# Side-chain substitutions at a nanobody interface with a DUF86 domain-containing protein

A surface that mixes aromatic rings with lysine and arginine poses a double chemical problem: a binder must cover the nonpolar atoms while leaving the charged groups either hydrated or paired. The largely helical site considered here, on a DUF86 domain-containing protein, is such a surface.

Target sequence: MELVEEHLKELKKYLDVWKKYKKEVKFWDFYENIDVQNMVLHCLFVAIQSAIDVANDIIVMKNLEEPSTYKESFEILRKNKIIPERLAKNLMALAGFRNIIAHLYFRVDTEKAYRVLKAGDRHLEEFFKIVRKFAKK

Starting nanobody: QVQLQESGGGLVQAGGSLRLSCAVSGITVSDSFMYWYRQAPGKQRELVAIIHTDGDTDYADSAKGRFTISRDNTKNTVYLQMDNLKPEDTAVYYCNAYVDDESYWGQGTQVTVSS

Computed backbone of the complex, before any changes:
Amino acid sequence: MELVEEHLKELKKYLDVWKKYKKEVKFWDFYENIDVQNMVLHCLFVAIQSAIDVANDIIVMKNLEEPSTYKESFEILRKNKIIPERLAKNLMALAGFRNIIAHLYFRVDTEKAYRVLKAGDRHLEEFFKIVRKFAKK
Amino acid sequence: QVQLQESGGGLVQAGGSLRLSCAVSGITVSDSFMYWYRQAPGKQRELVAIIHTDGDTDYADSAKGRFTISRDNTKNTVYLQMDNLKPEDTAVYYCNAYVDDESYWGQGTQVTVSS
């Protein structure tokens, strides 16, 4: 499906940017500089949102249950054995973090956000590797 | 049961060095975000150094160039090497770990730097 290919390209693009920031952005620069915070948080938001969009595209492609929440999108993929349980739990946690960025931006916990930057990309990388096969349809 | 136990504190003259150790059990230091904090009498606790899960490090301005955080994954131990110590470094130093949305603290070790 053309739409899933677009969302996969977006996910890959922002996952690459995430990995770059993971390497280059130091804790105190992130913690004390709102411009760095905006740059990083936008990247994390778009990467996570792109993963949710891919999950929803797959749900449509496979005629699966309609999710009521972004977290449920990953649970539906788990129930249908598209992703393993451990990955689904981690992706649902990232979806929760994305909701905090979307709705409570000025109250984002900067220490938690930095930990997501340093450790959260591996879950999206694993997801991308599993689901990239849907782009060739 | 998670335990963090600091050691290596003591009395040292200005310009001297100390190495603090944080022996960790119940969690793996390489899977954790590891922190050193310090608290001087009557002051708020402040973050001094971080070693991240990937081994990258960060330092507060007051520590840069003088302090080095490191870890030994085979001993499950985190270190803080403190060089060129100053009286204003006098504080209780705390080891802290963050893993799986939980935070764990050691009991602290006293560092006293005499002029």

All structures and effects on binding are computed with a model, not measured. Numbering is sequential along each chain and follows no antibody scheme. Each variant is built on, and compared with, the best design so far, called the reference. Residues belong to the nanobody unless assigned to the target.

## CDR2 and the aromatic patch

Variant 1 combines D58N, Y59V and Y98F. In CDR2, D58 lies against target K26, F27 and W28 and hydrogen-bonds to the backbone of that F27, while Y59 grazes target W28. In CDR3, Y98 rests on target R115. The calculation strongly disfavors the variant and yields no reliable pose. Asparagine may accept the backbone hydrogen bond less well than aspartate, but its effect is not isolated.

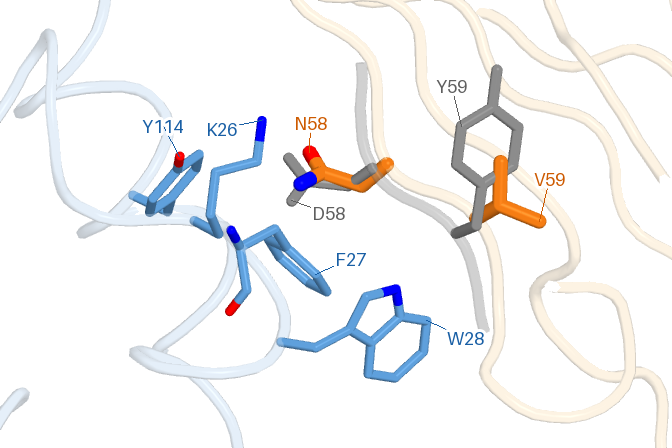
D58N and Y59V on the earlier pose, with old side chains gray, new ones orange and target K26, F27, W28 and Y114 blue. Throughout, dashed lines are the polar contacts of just the one model drawn; the text follows the consensus of the predictions, so the two can differ.

Variant 2 carries I50N, D54E and T57S. I50 covers target F27, D54 forms a salt bridge with target K118, and the T57 backbone hydrogen-bonds to target K26. This set is strongly disfavored, and its placement is uncertain. A polar amide in place of isoleucine plausibly suits the phenyl ring poorly.

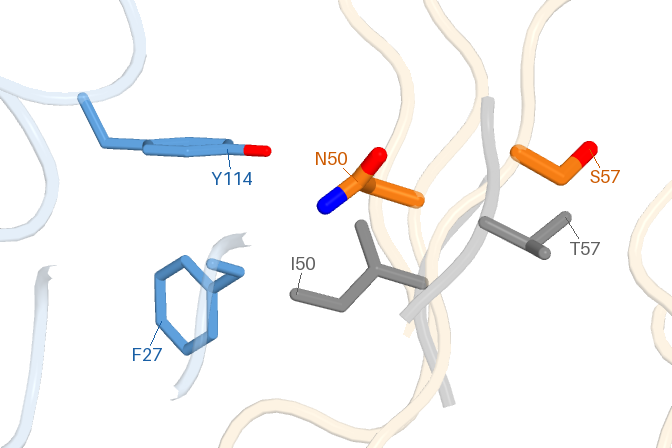
I50N and T57S beside target F27 and Y114.

Variant 3 introduces F33W, D56P, D58Q and Y59S. Besides the aromatic-patch contacts of D58 and Y59, these affect F33 in CDR1, which lies on target R115 and K118, and D56, which pairs with target K26 and K118. The result is heavily disfavored, with no dependable geometry. Removing two carboxylates beside target lysines is a possible cause.

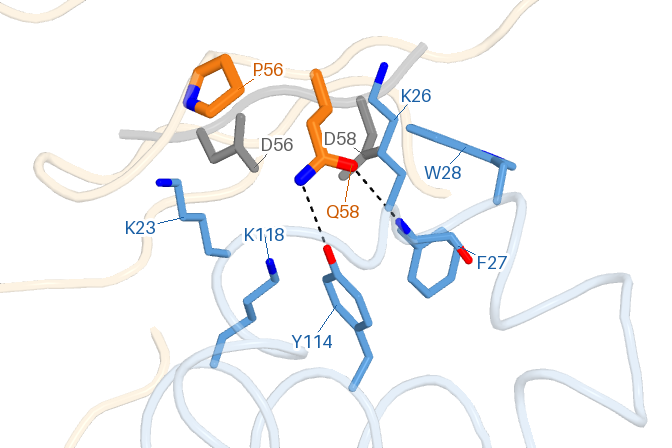
D58Q and D56P near target K26, F27, W28 and K118.

In variant 4, I50V, H52M, D58I and Y59W alter the residues facing target F27 and W28, along with H52, which contacts target Y114 and K118. The calculation strongly disfavors it and cannot place it confidently. Among other possible costs, an isoleucine side chain cannot reproduce the hydrogen bond of D58.

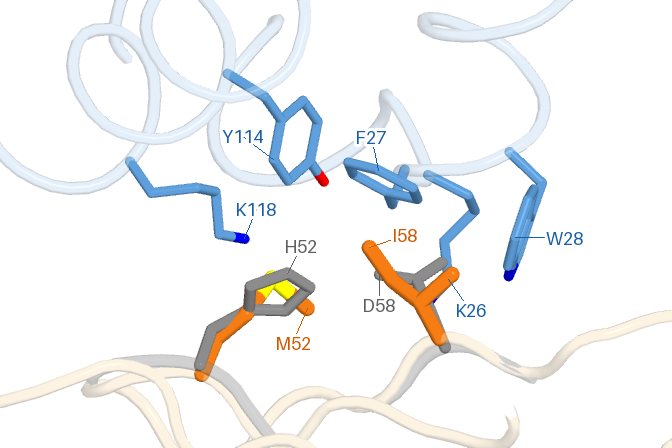
D58I and H52M on the earlier pose, with target F27, W28, Y114 and K118.

## The loops facing the basic helix

Variant 5 pairs Y59H, at the edge of target W28, with Y98W, over target R115. It is disfavored by a wide margin. Without a trustworthy pose, the contacts cannot show which tyrosine matters more.

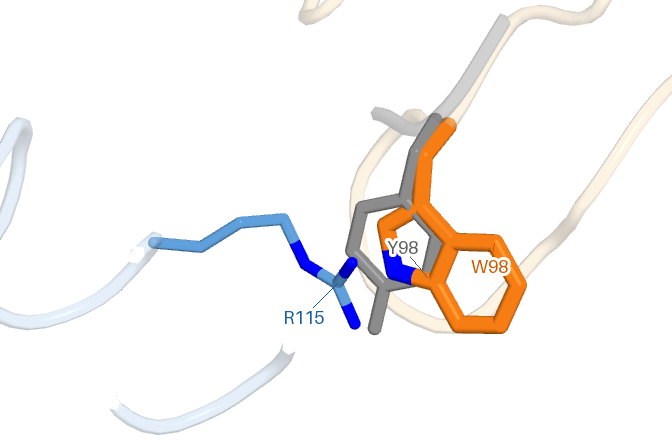
Y98W on the earlier pose, beside target R115.

Variant 6 makes Y35H and D56E, where Y35 hydrogen-bonds to target R115 and D56 bridges target K26 and K118. The pair is strongly disfavored and leaves the binding mode unresolved. Both substitutions preserve polarity but change reach, suggesting that the placement of these groups matters.

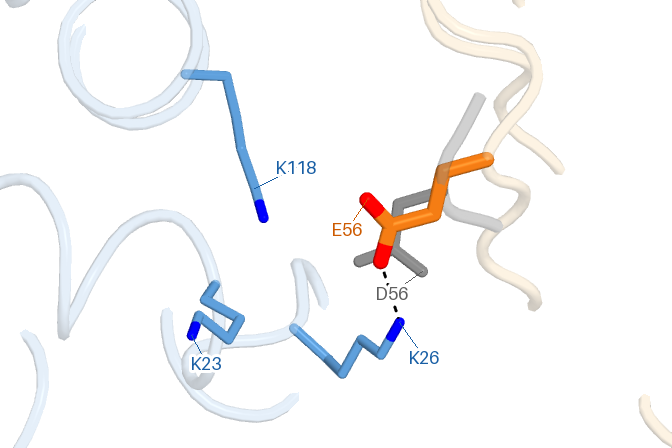
D56E among target K23, K26 and K118.

Variant 7 comprises S30R, H52F, T53I and Y98Q. S30 has no stable partner, H52 meets target Y114 and K118, T53 brushes that lysine, and Y98 covers target R115. The calculation weighs heavily against it. No reliable complex emerges, so the cause remains open.

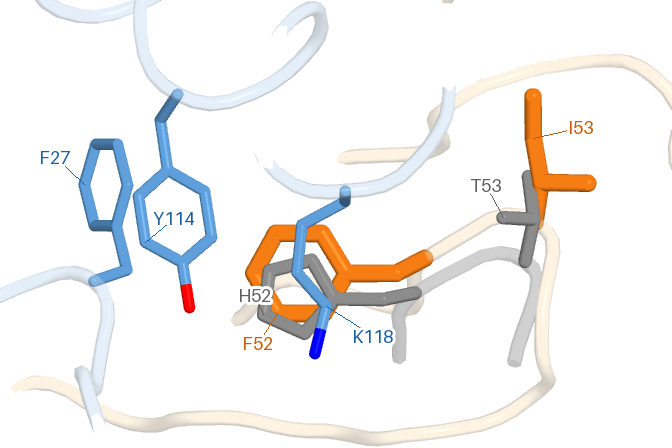
H52F and T53I with target F27, Y114 and K118.

Variant 8 applies T53E, T57W and Y98W to residues that respectively skim target K118, bond through the backbone to target K26 and rest on target R115. It is disfavored, again with an uncertain pose. Y98W recurs from variant 5, hinting that an indole fits poorly here.

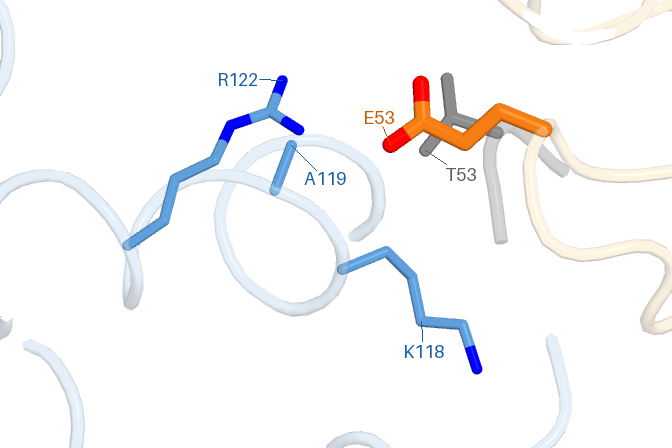
T53E near target K118, A119 and R122.

Variant 9 joins T53L, at the marginal contact with target K118, to Y98H, over target R115. It is favored by the calculation and becomes the reference. H98 both lies against and hydrogen-bonds to the arginine, while L53 grazes target A119. Elsewhere, Y37 gains a hydrogen bond to target E111 and D101 a salt bridge to target K112, although D56 loses its bridge to target K26. A neutral imidazole offers arginine both a flat face and an acceptor, which may help, but neither substitution is tested alone.

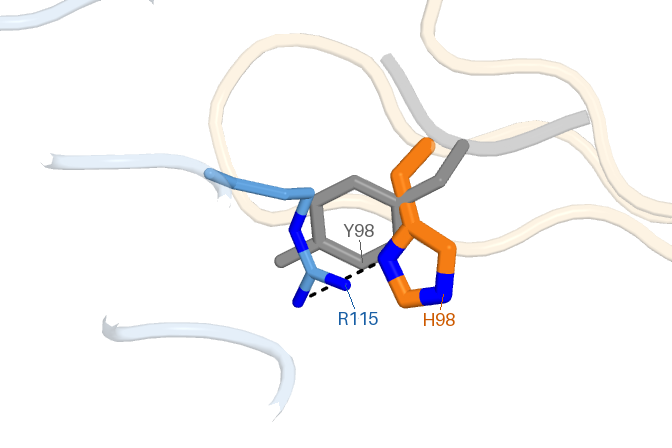
Y98H beside target R115.

Variant 10 changes the same positions, next to target A119 and R115, with L53I and H98Y. The calculation is essentially indifferent, and the reference stays. I53 brushes target R122, Y98 contacts target R115 without the hydrogen bond, and the new Y37 and D101 interactions disappear. Those polar contacts therefore seem dispensable, or else isoleucine compensates for them.

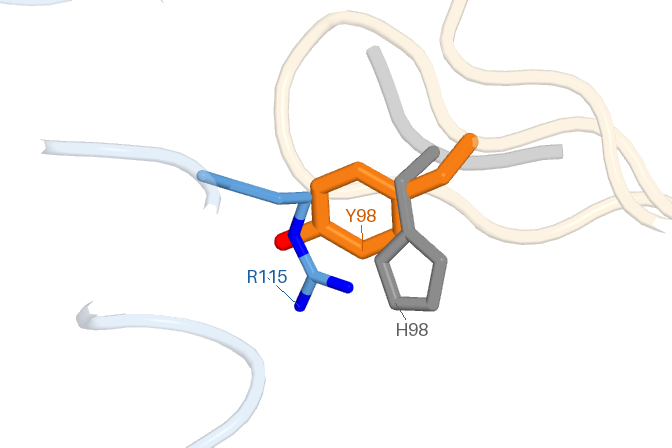
H98Y beside target R115.

## The surface around target Y114 and K118

Variant 11 contains T28I, H52T, T57A and V99H. T28 and V99 make no persistent contact, H52 sits against target Y114 and K118, and T57 bonds to target K26. The calculation favors this variant, and all four substitutions pass into the reference.

T52 retains the contact with target K118, and A57 keeps the backbone hydrogen bond. I50 exchanges target W28 for target Y114, D54 switches its salt bridge from target K118 to target K22, and D58 lies against target K26 instead of pairing with its charge. The smaller residue at 52 may let CDR2 settle differently, though the credit cannot be apportioned.

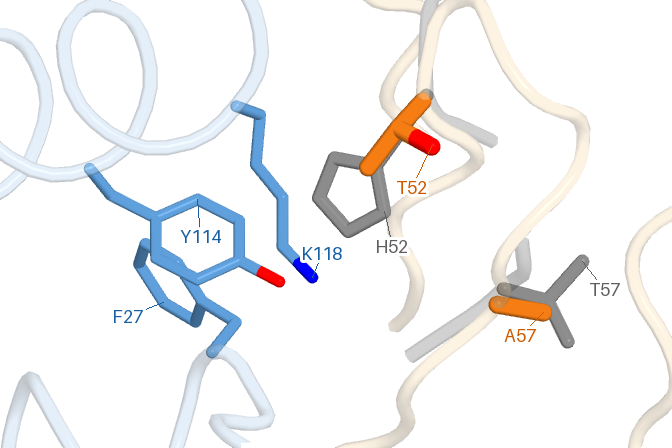
H52T and T57A with target F27, Y114 and K118.

Variant 12 introduces F33Y, D58P and Y59S. In the reference, F33 spans target R115, K118 and A119. D58 contacts target K26 and hydrogen-bonds to the backbone of target F27 and W28, with Y59 at that tryptophan's edge. The combination is strongly disfavored. P58 keeps only a contact with target W28, S59 has no steady partner, and Y33 lies on target Y114 and R115. The D54 and D56 salt bridges also vanish. Proline has no side-chain acceptor for the target backbone, which probably contributes.

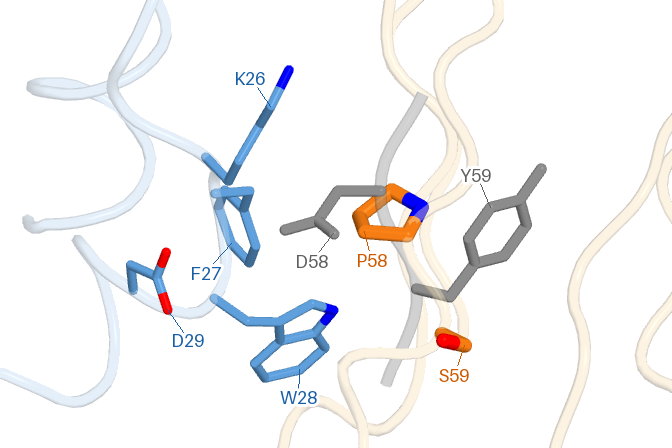
D58P and Y59S along target K26, F27, W28 and D29.

Variant 13 couples F33Y with T52E, both at residues touching target K118. It is sharply disfavored by the calculation, even though E52 forms a salt bridge with that lysine and a hydrogen bond to target Y114. Y33 now contacts only the lysine, Y37 and N96 replace Y35 as hydrogen-bond partners of target R115, I50 leaves target Y114, and D54 leaves target K22. An attractive local charge pair apparently fails to offset the wider rearrangement.

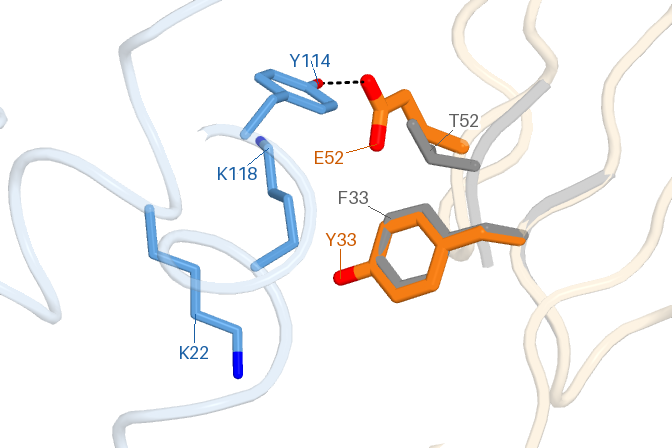
F33Y and T52E with target K22, Y114 and K118, the old binder overlaid on the new pose.

Variant 14 makes T52Y, against target K118, and H98L, at the hydrogen bond to target R115. The calculation strongly disfavors it and gives no credible pose. Crowding at 52 and loss of the polar ring at 98 are both plausible causes.

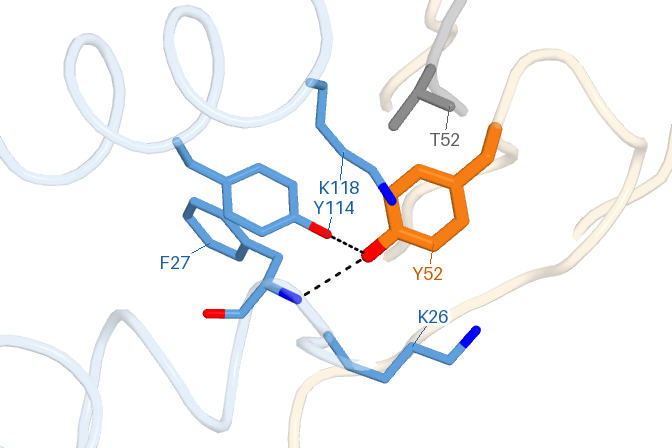
T52Y near target K26, F27, Y114 and K118.

## The CDR2 turn and its surroundings

Variant 15 carries I28T, S30R, L53T and A57T. I28 and S30 lack steady contacts, L53 skims target A119 and R122, and the A57 backbone bonds to target K26. It is neither favored nor disfavored, so the reference is retained. Positions 28 and 30 remain unengaged, T53 grazes target A119, and the backbone bond persists. These side chains appear to contribute little here.

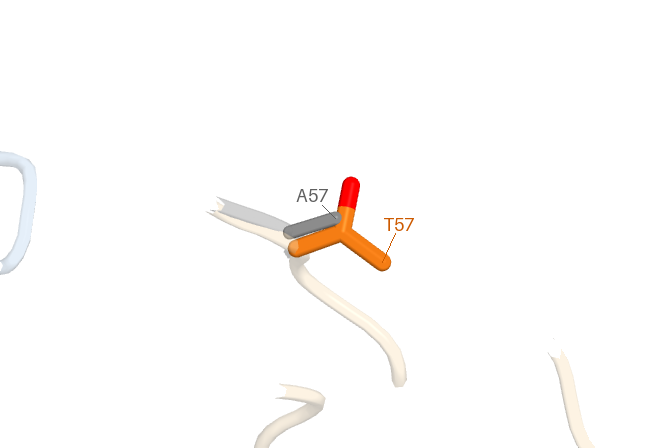
A57T, with no target residue close enough to be drawn.

Variant 16 combines Y35W, D54G, Y59F and D101S. Y35 hydrogen-bonds to target R115 and D54 pairs with target K22, while Y59 and D101 lightly touch target W28 and K112, respectively. The calculation disfavors the set. W35 spreads over target F27, E111 and R115 without the hydrogen bond, G54 and S101 have no stable partners, and F59 still grazes target W28. D56 also loses its bridge to target K118. Added nonpolar contact seems a poor exchange for these polar interactions.

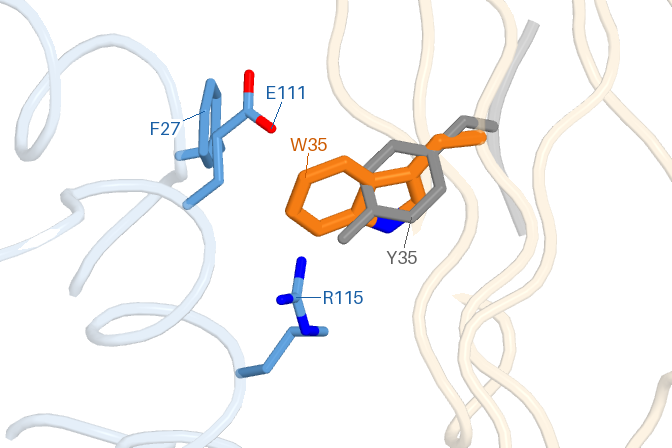
Y35W with target F27, E111 and R115.

Variant 17 consists of T52F, L53T, A57T and H98V. T52 contacts target K118, L53 borders target A119 and R122, and A57 and H98 bond to target K26 and R115, respectively. The variant is strongly disfavored. F52 reaches target Y114 and K118, while I50 loses that tyrosine and D54 loses target K22. V98 touches target R115 with no hydrogen bond. Because L53T and A57T are tolerated in variant 15, the ring at 52 or the valine at 98 is the likelier cause.

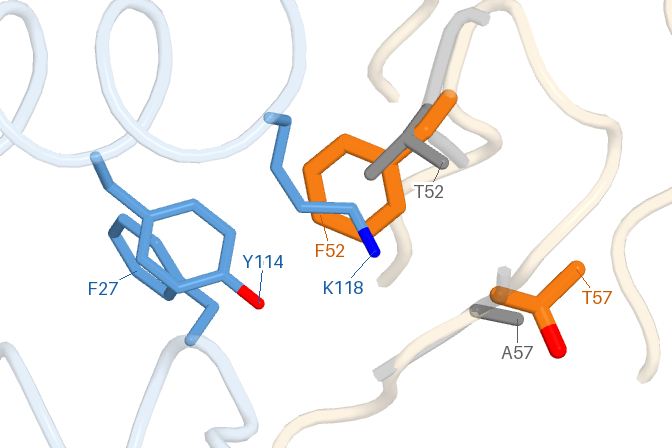
T52F and A57T with target F27, Y114 and K118.

Variant 18 makes S30R, D54N and A57T. S30 is unengaged, D54 forms the salt bridge to target K22, and A57 bonds to target K26. This variant is favored by the calculation and becomes the reference. N54 hydrogen-bonds to the backbone of target K118, while R30 stays free and T57 keeps the backbone bond. S30R and A57T also occur in the neutral variant 15, which points to D54N without strictly isolating it. Unlike a carboxylate, an amide can donate to a backbone carbonyl, and it may cost less to desolvate.

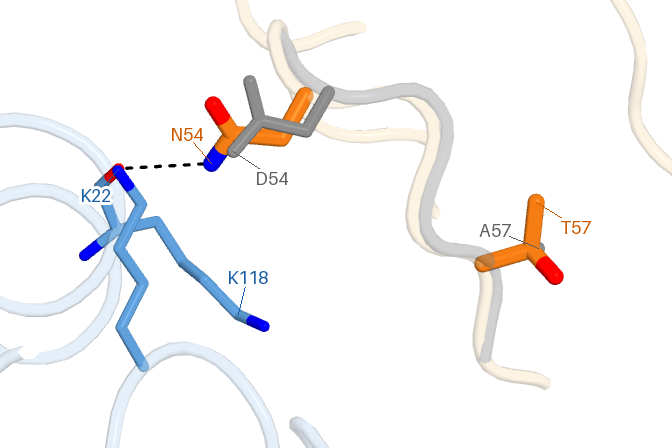
D54N and A57T with target K22 and K118.

## The interface as a whole

Variant 18 is the best design overall. It has a confidently modelled interface and is strongly favored over the start, from which it differs by T28I, S30R, H52T, T53L, D54N, Y98H and V99H.

Final sequence: QVQLQESGGGLVQAGGSLRLSCAVSGIIVRDSFMYWYRQAPGKQRELVAIITLNGDTDYADSAKGRFTISRDNTKNTVYLQMDNLKPEDTAVYYCNAHHDDESYWGQGTQVTVSS

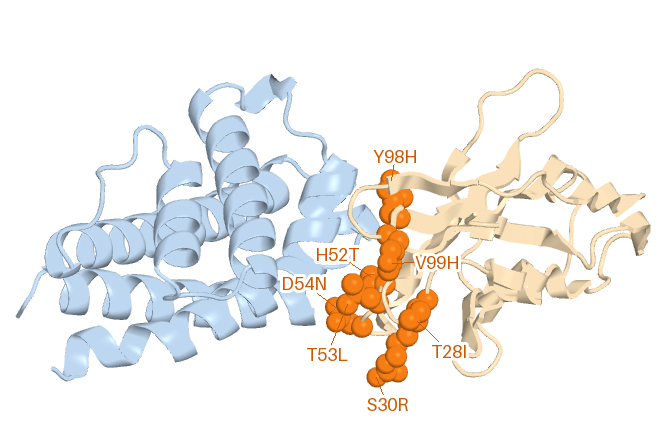
The final complex, with the target pale blue, the binder pale orange and side chains that differ from the start as orange spheres.

At target F27 and W28, the predictions favor nonpolar cover from L47, I50 and A60, with D58 accepting backbone hydrogen bonds. Along the basic helix, they favor F33 across target R115, K118 and A119, with Y35 and either histidine or tyrosine at 98 engaging the arginine. Around target K118, the preferred arrangement is a compact T52, N54 bonding to the backbone and D56 pairing with the charge. Positions 28, 30, 53 and 57 tolerate some variation.

Because substitutions always come in groups, the cautions are inferences. The predictions argue against bulky residues at 52, larger rings at 33 or 35, a polar residue at 50, aliphatic residues at 98, and replacement of the aspartates at 56 and 58.